# Redesigning a minibinder for a bacterial IS402-like domain

The starting design is a helical minibinder of 71 residues that rests its third helix, supported by its first, against the target, a bacterial insertion element IS402-like domain-containing protein.

Target: MDRPAYPSDISREAFEDIRGMLESARRKTRPRKHDLYDVFCAVLYFLQTGSTWRNLPPGFPPWRTVHEYFTQWNMLYDGDRTLLESVLHKAGREPELVHLHKLLHRR

Starting design: SEEEEELAEFAEFMEMMVEQLREETGEDVDDLKEEAAEEVREAYEEGEDPYDLKPRFASLFQRLYRARRAQ

Co-folded model of the target and the binder:
């Protein structure tokens, strides 16, 4: 039922500070079976650990679902940052932001 | 092979993004797609994971379009 907690997890309280930003990326046409909190935690895990998409631990939502959200959050922009970059910045997730930036910008 | 399937999925994704933006805007964006695809191809040849390349293409393609609009 409950997945293991990971060091990469954001607290549910801190997630509420950025939830609205992530929800703004989608219209009401998306599945409701996956808790957005768990999707975002999977993204944090991916960015912190450097795992491949296929190797996300089984307690997270399906990796293709997480990958789809990740892609969508990075095709939308908030100024000069992608939406996900802005979310990570606001959440104080500097190591994950650095990794994301390298992935998107090949520095 | 798995690699061939991954590449086919990516090509289909790129075409989907181009078609969607063209439908939304009415603009010819093939030059932007070609520019973003070239950078992604170079990354692929350097050994990067195709699943990392989808978000990279998506981000870059949109960034190029936004730069065109902002001038």
């Amino acid at each position: 039922m409950d997945r293991p907690a990971y060091p990469s997890d954001i607290s549910r309280e801190a997630f509420e500070d950025i939830r609205g930003m992530l929800e703004s990326a989608r219209r009401k046409t998306r599945p409701r079976k996956h808790d957005l909190y768990d999707v975002f935690c999977a993204v944090l895990y991916f960015l912190q650990t450097g795992s491949t998409w296929r190797n996300l631990p089984p307690g997270f939502p399906p990796w293709r679902t997480v990958h789809e959200y990740f892609t969508q959050w990075n095709m939308l922009y908030d100024g000069d940052r992608t939406l996900l970059e802005s979310v990570l910045h606001k959440a104080g997730r500097e190591p994950e932001l650095v990794h994301l930036h390298k992935l998107l910008h090949r520095r | 092979s798995e690699e061939e399937e991954e590449l086919a999925e990516f090509a289909e994704f790129m075409e989907m993004m181009v078609e969607q933006l063209r439908e939304e805007t009415g603009e010819d964006v093939d030059d932007l797609k070609e520019e973003a695809a070239e950078e992604v191809r170079e990354a692929y040849e350097e050994g990067e994971d195709p699943y990392d390349l989808k978000p990279r293409f998506a981000s870059l393609f949109q960034r190029l379009y936004r730069a065109r609009r902002a001038q």

Binder Tyr51 nestles among target Trp53, Trp63 and His67, and the rest of the third helix runs past target Phe70, Leu104 and Tyr77. Binder glutamates pair with target Arg54, Arg64 and Arg106.

All structures and binding effects here are computed, and only experiments could confirm them. Each design modifies the template, meaning the best design so far.

## Tyrosine 51 to arginine, arginine 56 to aspartate

Problem: Binder Tyr51 fills the target's aromatic patch, and Arg56 touches target Leu104. What do arginine and aspartate do in their places?

Solution: The design ranks far worse. No reliable pose emerges, so losing the ring or reversing the charge could each be responsible.

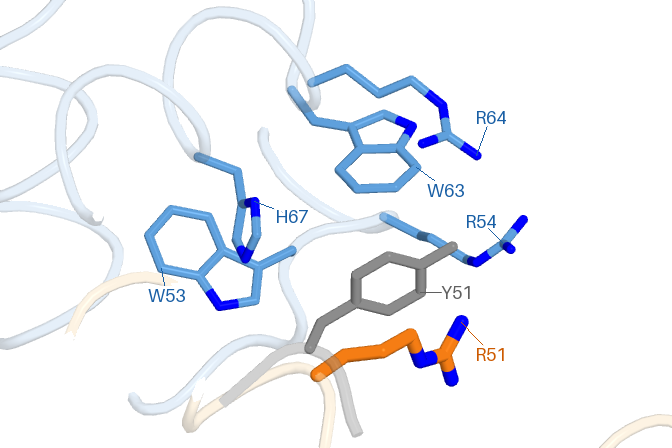
Tyrosine 51 to arginine, overlaid on the template's pose (old side chain gray, new orange), with target Trp53, Trp63 and His67 in blue. These views use one predicted model apiece and draw its polar contacts as dashes; the description keeps to bonds found in a majority of the models.

## Glutamate 48 to tyrosine, glutamine 62 to leucine

Problem: Binder Glu48 pairs with target Arg106, while Gln62 lies against target Met75 and Tyr77. How do less polar replacements fare?

Solution: Predicted affinity decreases. Leu62 keeps both neighbours, but Tyr48 only grazes the target, so the lost salt bridge may be the cost.

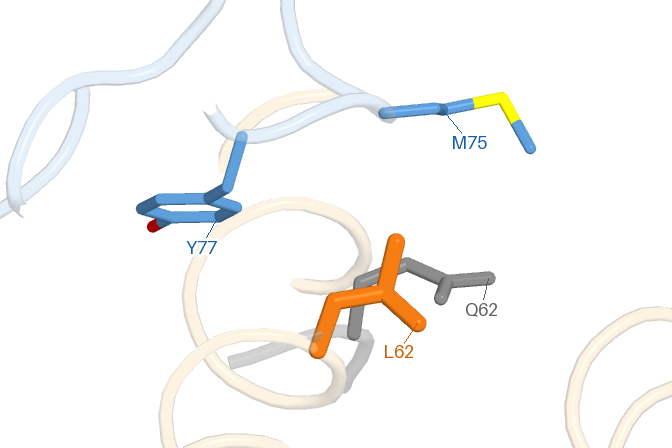
Glutamine 62 to leucine, beside target Met75 and Tyr77.

## Lysine 54 to phenylalanine, arginine 63 to histidine

Problem: Binder Lys54 touches target His67, and Arg63 hydrogen-bonds to target Tyr77 and His105. What if both become rings?

Solution: This design ranks far better and becomes the template. Phe54 rests on target His67, plausibly a better match than flexible, charged lysine. His63 leans on target Tyr77 without the old hydrogen bonds.

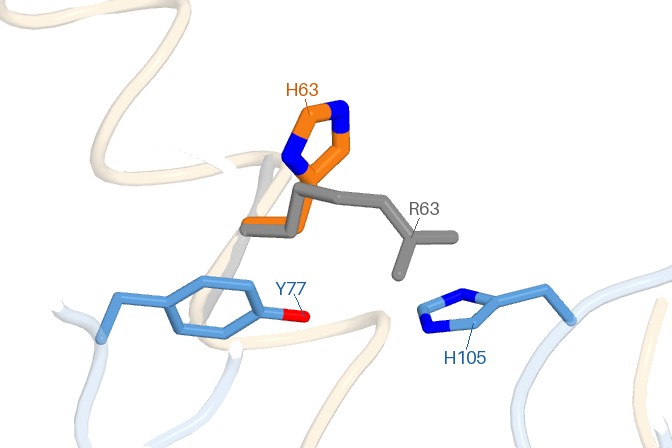
Arginine 63 to histidine, with target Tyr77 and His105.

## Arginine 56 to glutamine

Problem: Binder Arg56 touches target Leu104 and hydrogen-bonds to the backbone of target Leu103. How does glutamine compare?

Solution: Predicted affinity decreases sharply, and the pose becomes uncertain. Arginine's reach or charge appears important here.

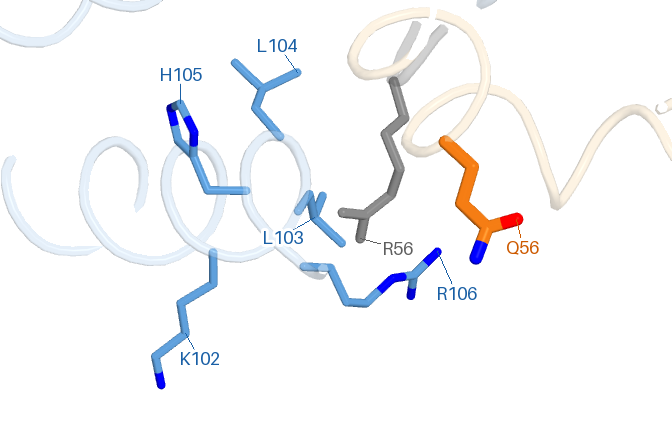
Arginine 56 to glutamine, near target Leu103, Leu104 and Arg106.

## Glutamate 46 to glutamine, aspartate 52 to threonine

Problem: Binder Glu46 pairs with target Arg106, while Asp52 hydrogen-bonds to target Trp53 and touches target Leu103. What follows from neutralizing both?

Solution: A much weaker binder is expected. Gln46 has no lasting contact, and Thr52 keeps only target Leu103. Either lost polar link may matter, although binder Glu39 now pairs with target Arg106.

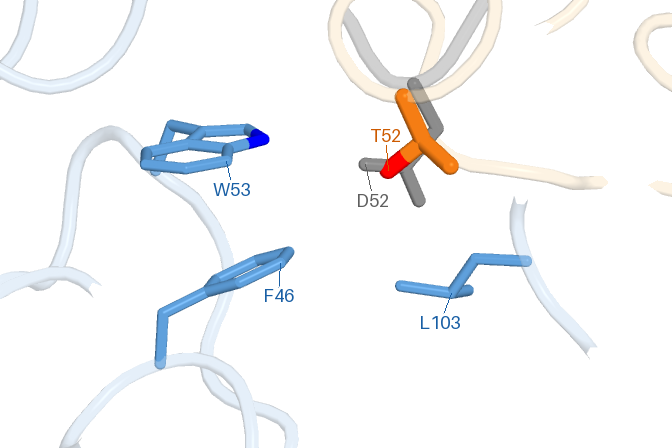
Aspartate 52 to threonine, with target Phe46, Trp53 and Leu103.

## Arginine 56 to methionine, serine 59 to aspartate

Problem: Binder Arg56 meets target Leu103 and Leu104, and Ser59 has a backbone hydrogen bond to target Tyr77. What do methionine and aspartate bring?

Solution: The pair ranks far worse, with no dependable pose. Methionine cannot donate arginine's side-chain hydrogen bond, and aspartate may put a charge too near target Leu104.

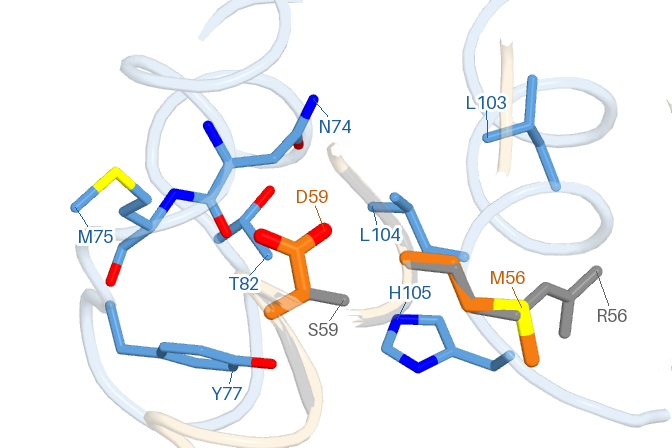
Arginine 56 to methionine and serine 59 to aspartate, overlaid on the template's pose near target Tyr77, Leu103 and Leu104.

## Serine 59 to alanine, histidine 63 to arginine

Problem: Binder Ser59 and His63 both contact target Tyr77. What if the first loses its hydroxyl and the second returns to arginine?

Solution: Predicted affinity increases, and both substitutions join the template. Both positions still contact target Tyr77, and Ala59 also touches target Leu104. That nonpolar contact may help, but so may the restored arginine.

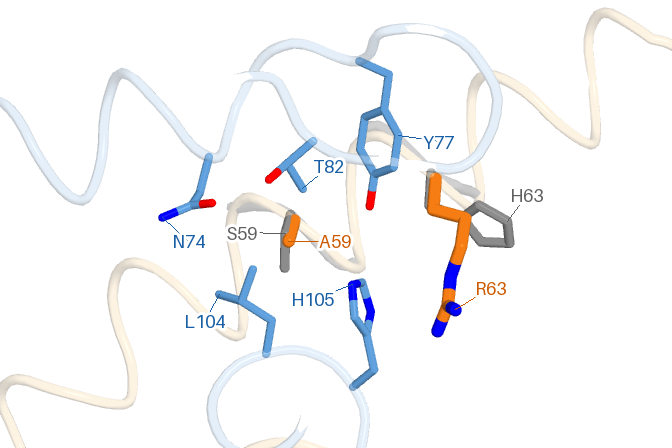
Serine 59 to alanine and histidine 63 to arginine, near target Tyr77, Leu104 and His105.

## Glutamate 24 to arginine, aspartate 52 to serine

Problem: Binder Glu24 has no regular target partner, whereas Asp52 meets target Trp53 and Leu103. How do arginine and serine perform?

Solution: The design ranks worse. Arg24 stays unengaged, and Ser52 keeps the hydrogen bond to target Trp53 but loses target Leu103. Reduced packing or altered charge could explain it.

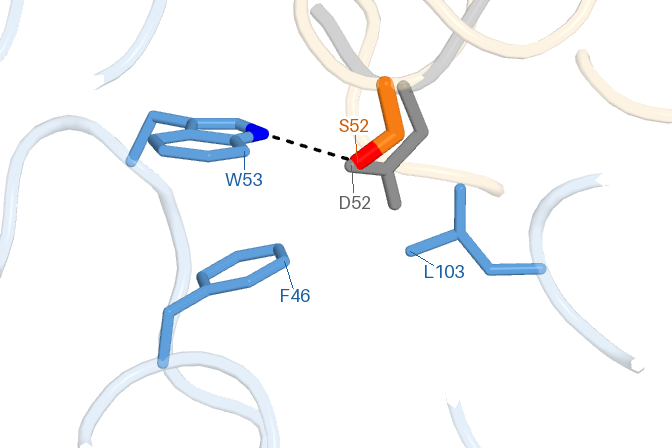
Aspartate 52 to serine, with target Phe46, Trp53 and Leu103.

## Alanine 58 to isoleucine, arginine 63 to glutamine

Problem: Binder Ala58 touches target Met75, and Arg63 lies along target Tyr77. What happens with isoleucine and glutamine?

Solution: This is expected to be a far weaker binder, and it cannot be placed reliably. Isoleucine may crowd the interface, though the lost arginine could also contribute.

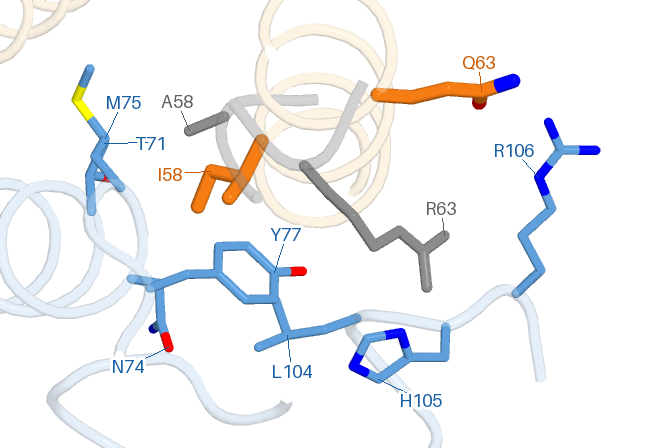
Alanine 58 to isoleucine and arginine 63 to glutamine, near target Met75 and Tyr77.

## Phenylalanine 54 to lysine

Problem: Binder Phe54 rests on target His67. What does restoring lysine do?

Solution: Predicted affinity decreases greatly, although Lys54 reaches both target His67 and Thr71. This single substitution isolates the value of Phe54, which probably comes from its rigid, nonpolar ring.

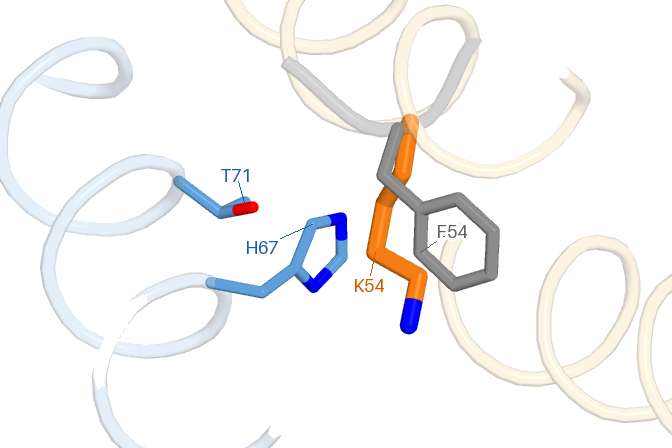
Phenylalanine 54 to lysine, beside target His67 and Thr71.

## Glutamate 6 to alanine

Problem: Binder Glu6 forms a salt bridge with target Arg54. What is the effect of alanine?

Solution: The design ranks better and is the new template. Ala6 has no stable target contact, but binder Glu45 and Glu48 now pair with target Arg106, and binder Asp49 touches target Thr52. The benefit therefore seems indirect.

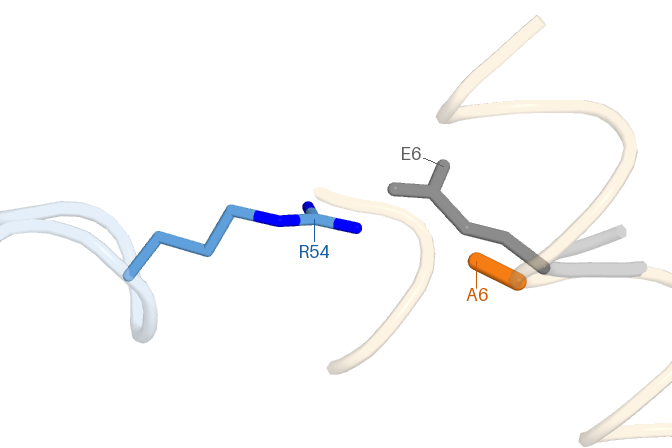
Glutamate 6 to alanine, near target Arg54.

## Phenylalanine 13 to serine, arginine 56 to valine

Problem: Binder Phe13 covers target Thr71, and Arg56 contacts target Leu103, Leu104 and Arg106. How do smaller side chains fare?

Solution: They rank far worse, and the binder shifts. Ser13 only brushes the target, while Val56 meets target Arg106 and Arg107. Losing arginine's hold on the leucines is a likely cause, perhaps along with the missing ring.

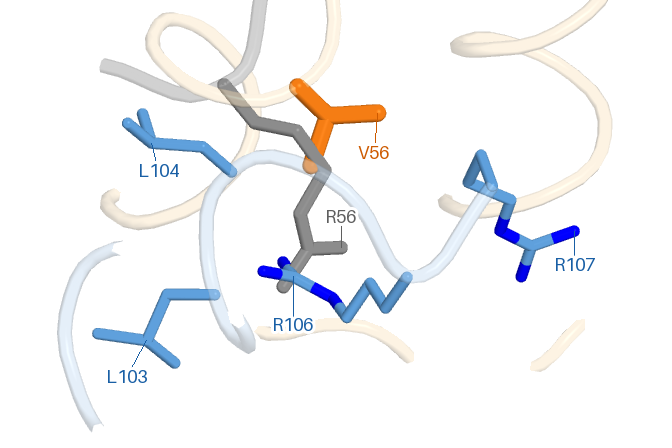
Arginine 56 to valine, with target Leu103, Leu104, Arg106 and Arg107.

## Alanine 43 to glutamine, glutamine 62 to arginine

Problem: Binder Ala43 touches target Arg106 and Arg107, and Gln62 meets target Met75 and Tyr77. What do longer side chains change?

Solution: Predicted affinity is about the same, so the template stays. Gln43 retains target Arg106 and Arg62 keeps both partners, suggesting some tolerance at these positions.

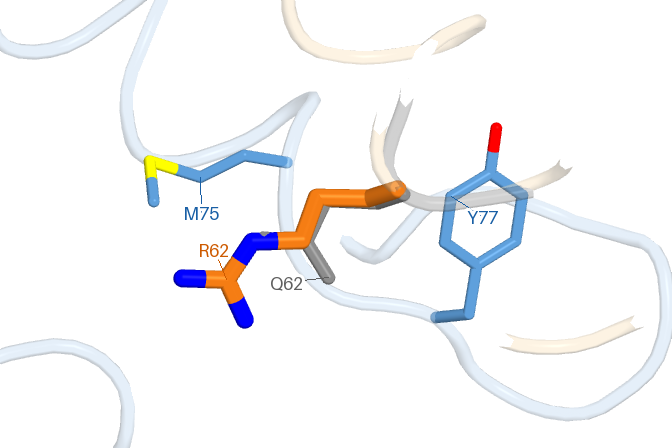
Glutamine 62 to arginine, beside target Met75 and Tyr77.

## Aspartate 52 to serine, alanine 59 to serine

Problem: Binder Asp52 contacts target Trp53 and Leu103, and Ala59 has a backbone hydrogen bond to target Tyr77. What if both become serine?

Solution: The design ranks about level with the template, which is kept. Ser52 makes only glancing contacts, while Ser59 preserves the backbone bond. Neither Asp52 nor Ala59 seems indispensable here.

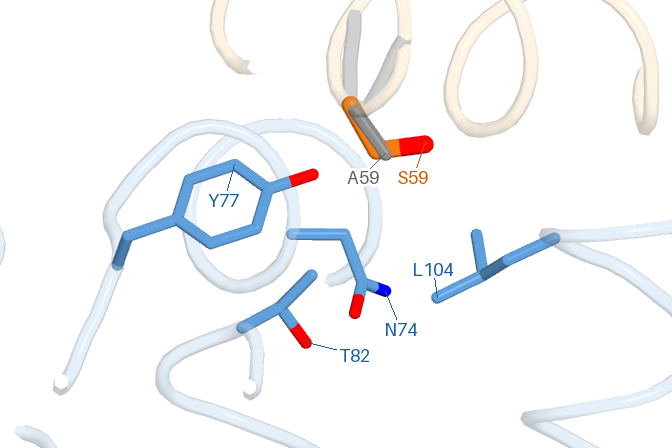
Alanine 59 to serine, near target Tyr77 and Leu104.

## Glutamate 24 to leucine, proline 55 to isoleucine

Problem: Binder Glu24 lacks a consistent target contact, and Pro55 sits against target Phe70. How do leucine and isoleucine compare?

Solution: Predicted affinity decreases steeply. Leu24 finds no partner, while Ile55 adds target Thr71, Asn74, Leu103 and Leu104. Binder Glu45 and Asp49 lose their contacts, so the bulk may disturb how the binder sits.

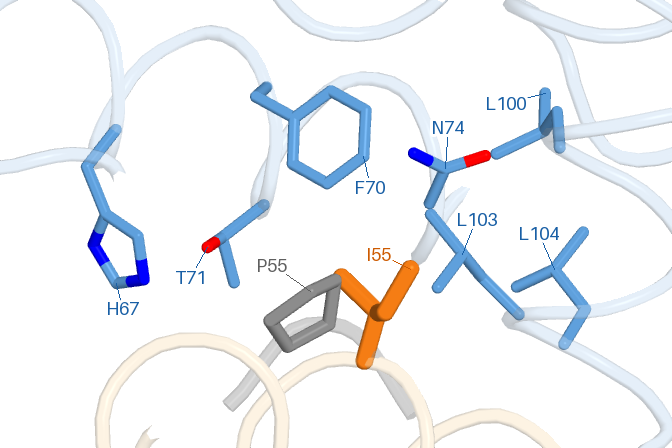
Proline 55 to isoleucine, among target Phe70, Thr71, Asn74, Leu103 and Leu104.

## Glutamate 2 to glutamine, aspartate 49 to phenylalanine

Problem: Binder Glu2 skims target Arg54, while Asp49 touches target Thr52 and hydrogen-bonds to the backbone of target Trp53. What do glutamine and phenylalanine do?

Solution: A weaker binder is expected. Gln2 gains a hydrogen bond to target Arg54, but Phe49 keeps only target Thr52. The lost backbone bond may outweigh the gain.

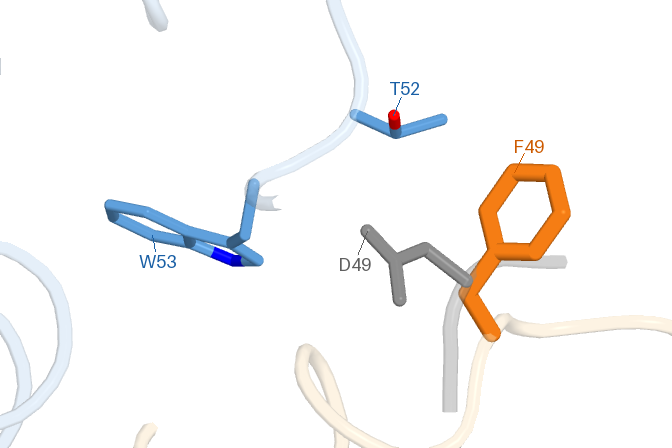
Aspartate 49 to phenylalanine, beside target Thr52 and Trp53.

## Glutamate 48 to tyrosine, proline 55 to leucine

Problem: Binder Glu48 pairs with target Arg106, and Pro55 touches target Phe70. Where do tyrosine and leucine rank?

Solution: They rank far worse. Tyr48 trades the salt bridge for a hydrogen bond, Leu55 adds target Asn74 and Leu104, and binder Arg56 loses its bond to target Leu103. Lost charge, added bulk or both may be responsible.

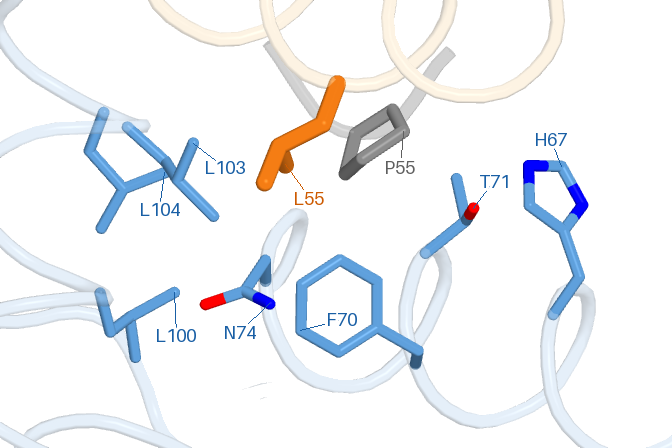
Proline 55 to leucine, among target Phe70, Asn74 and Leu104.

## What this target wants from a binder

The best design carries glutamate 6 to alanine, lysine 54 to phenylalanine and serine 59 to alanine. It ranks far better than the start, with a confidently predicted interface.

Final design: SEEEEALAEFAEFMEMMVEQLREETGEDVDDLKEEAAEEVREAYEEGEDPYDLFPRFAALFQRLYRARRAQ

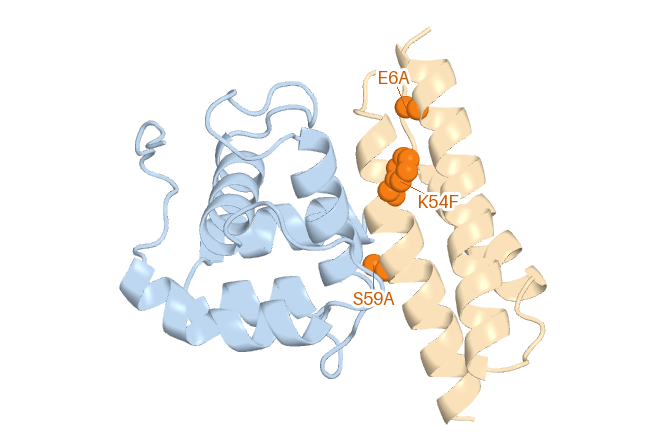
The final complex, with the target pale blue, the binder pale orange and the substituted side chains as orange spheres.

The predictions favor an interface carried by the binder's third helix, most clearly by phenylalanine at 54 against target His67 and arginine at 56 reaching target Leu103 and Leu104. Paired substitutions give less direct support for aromatic Tyr51, compact Pro55 and small Ala58. Position 59 accepts alanine or serine, and 62 accepts glutamine or arginine.

In the binder's loop, the predictions lean toward acidic residues at 48 and 49, facing target Arg106 and the backbone of target Trp53. In its first helix, they prefer alanine to glutamate at 6, even at the cost of a salt bridge. They disfavor replacing Arg56 or removing the ring at 54, and designs with added bulk at 55 or 58 rank far worse, even where contacts multiply.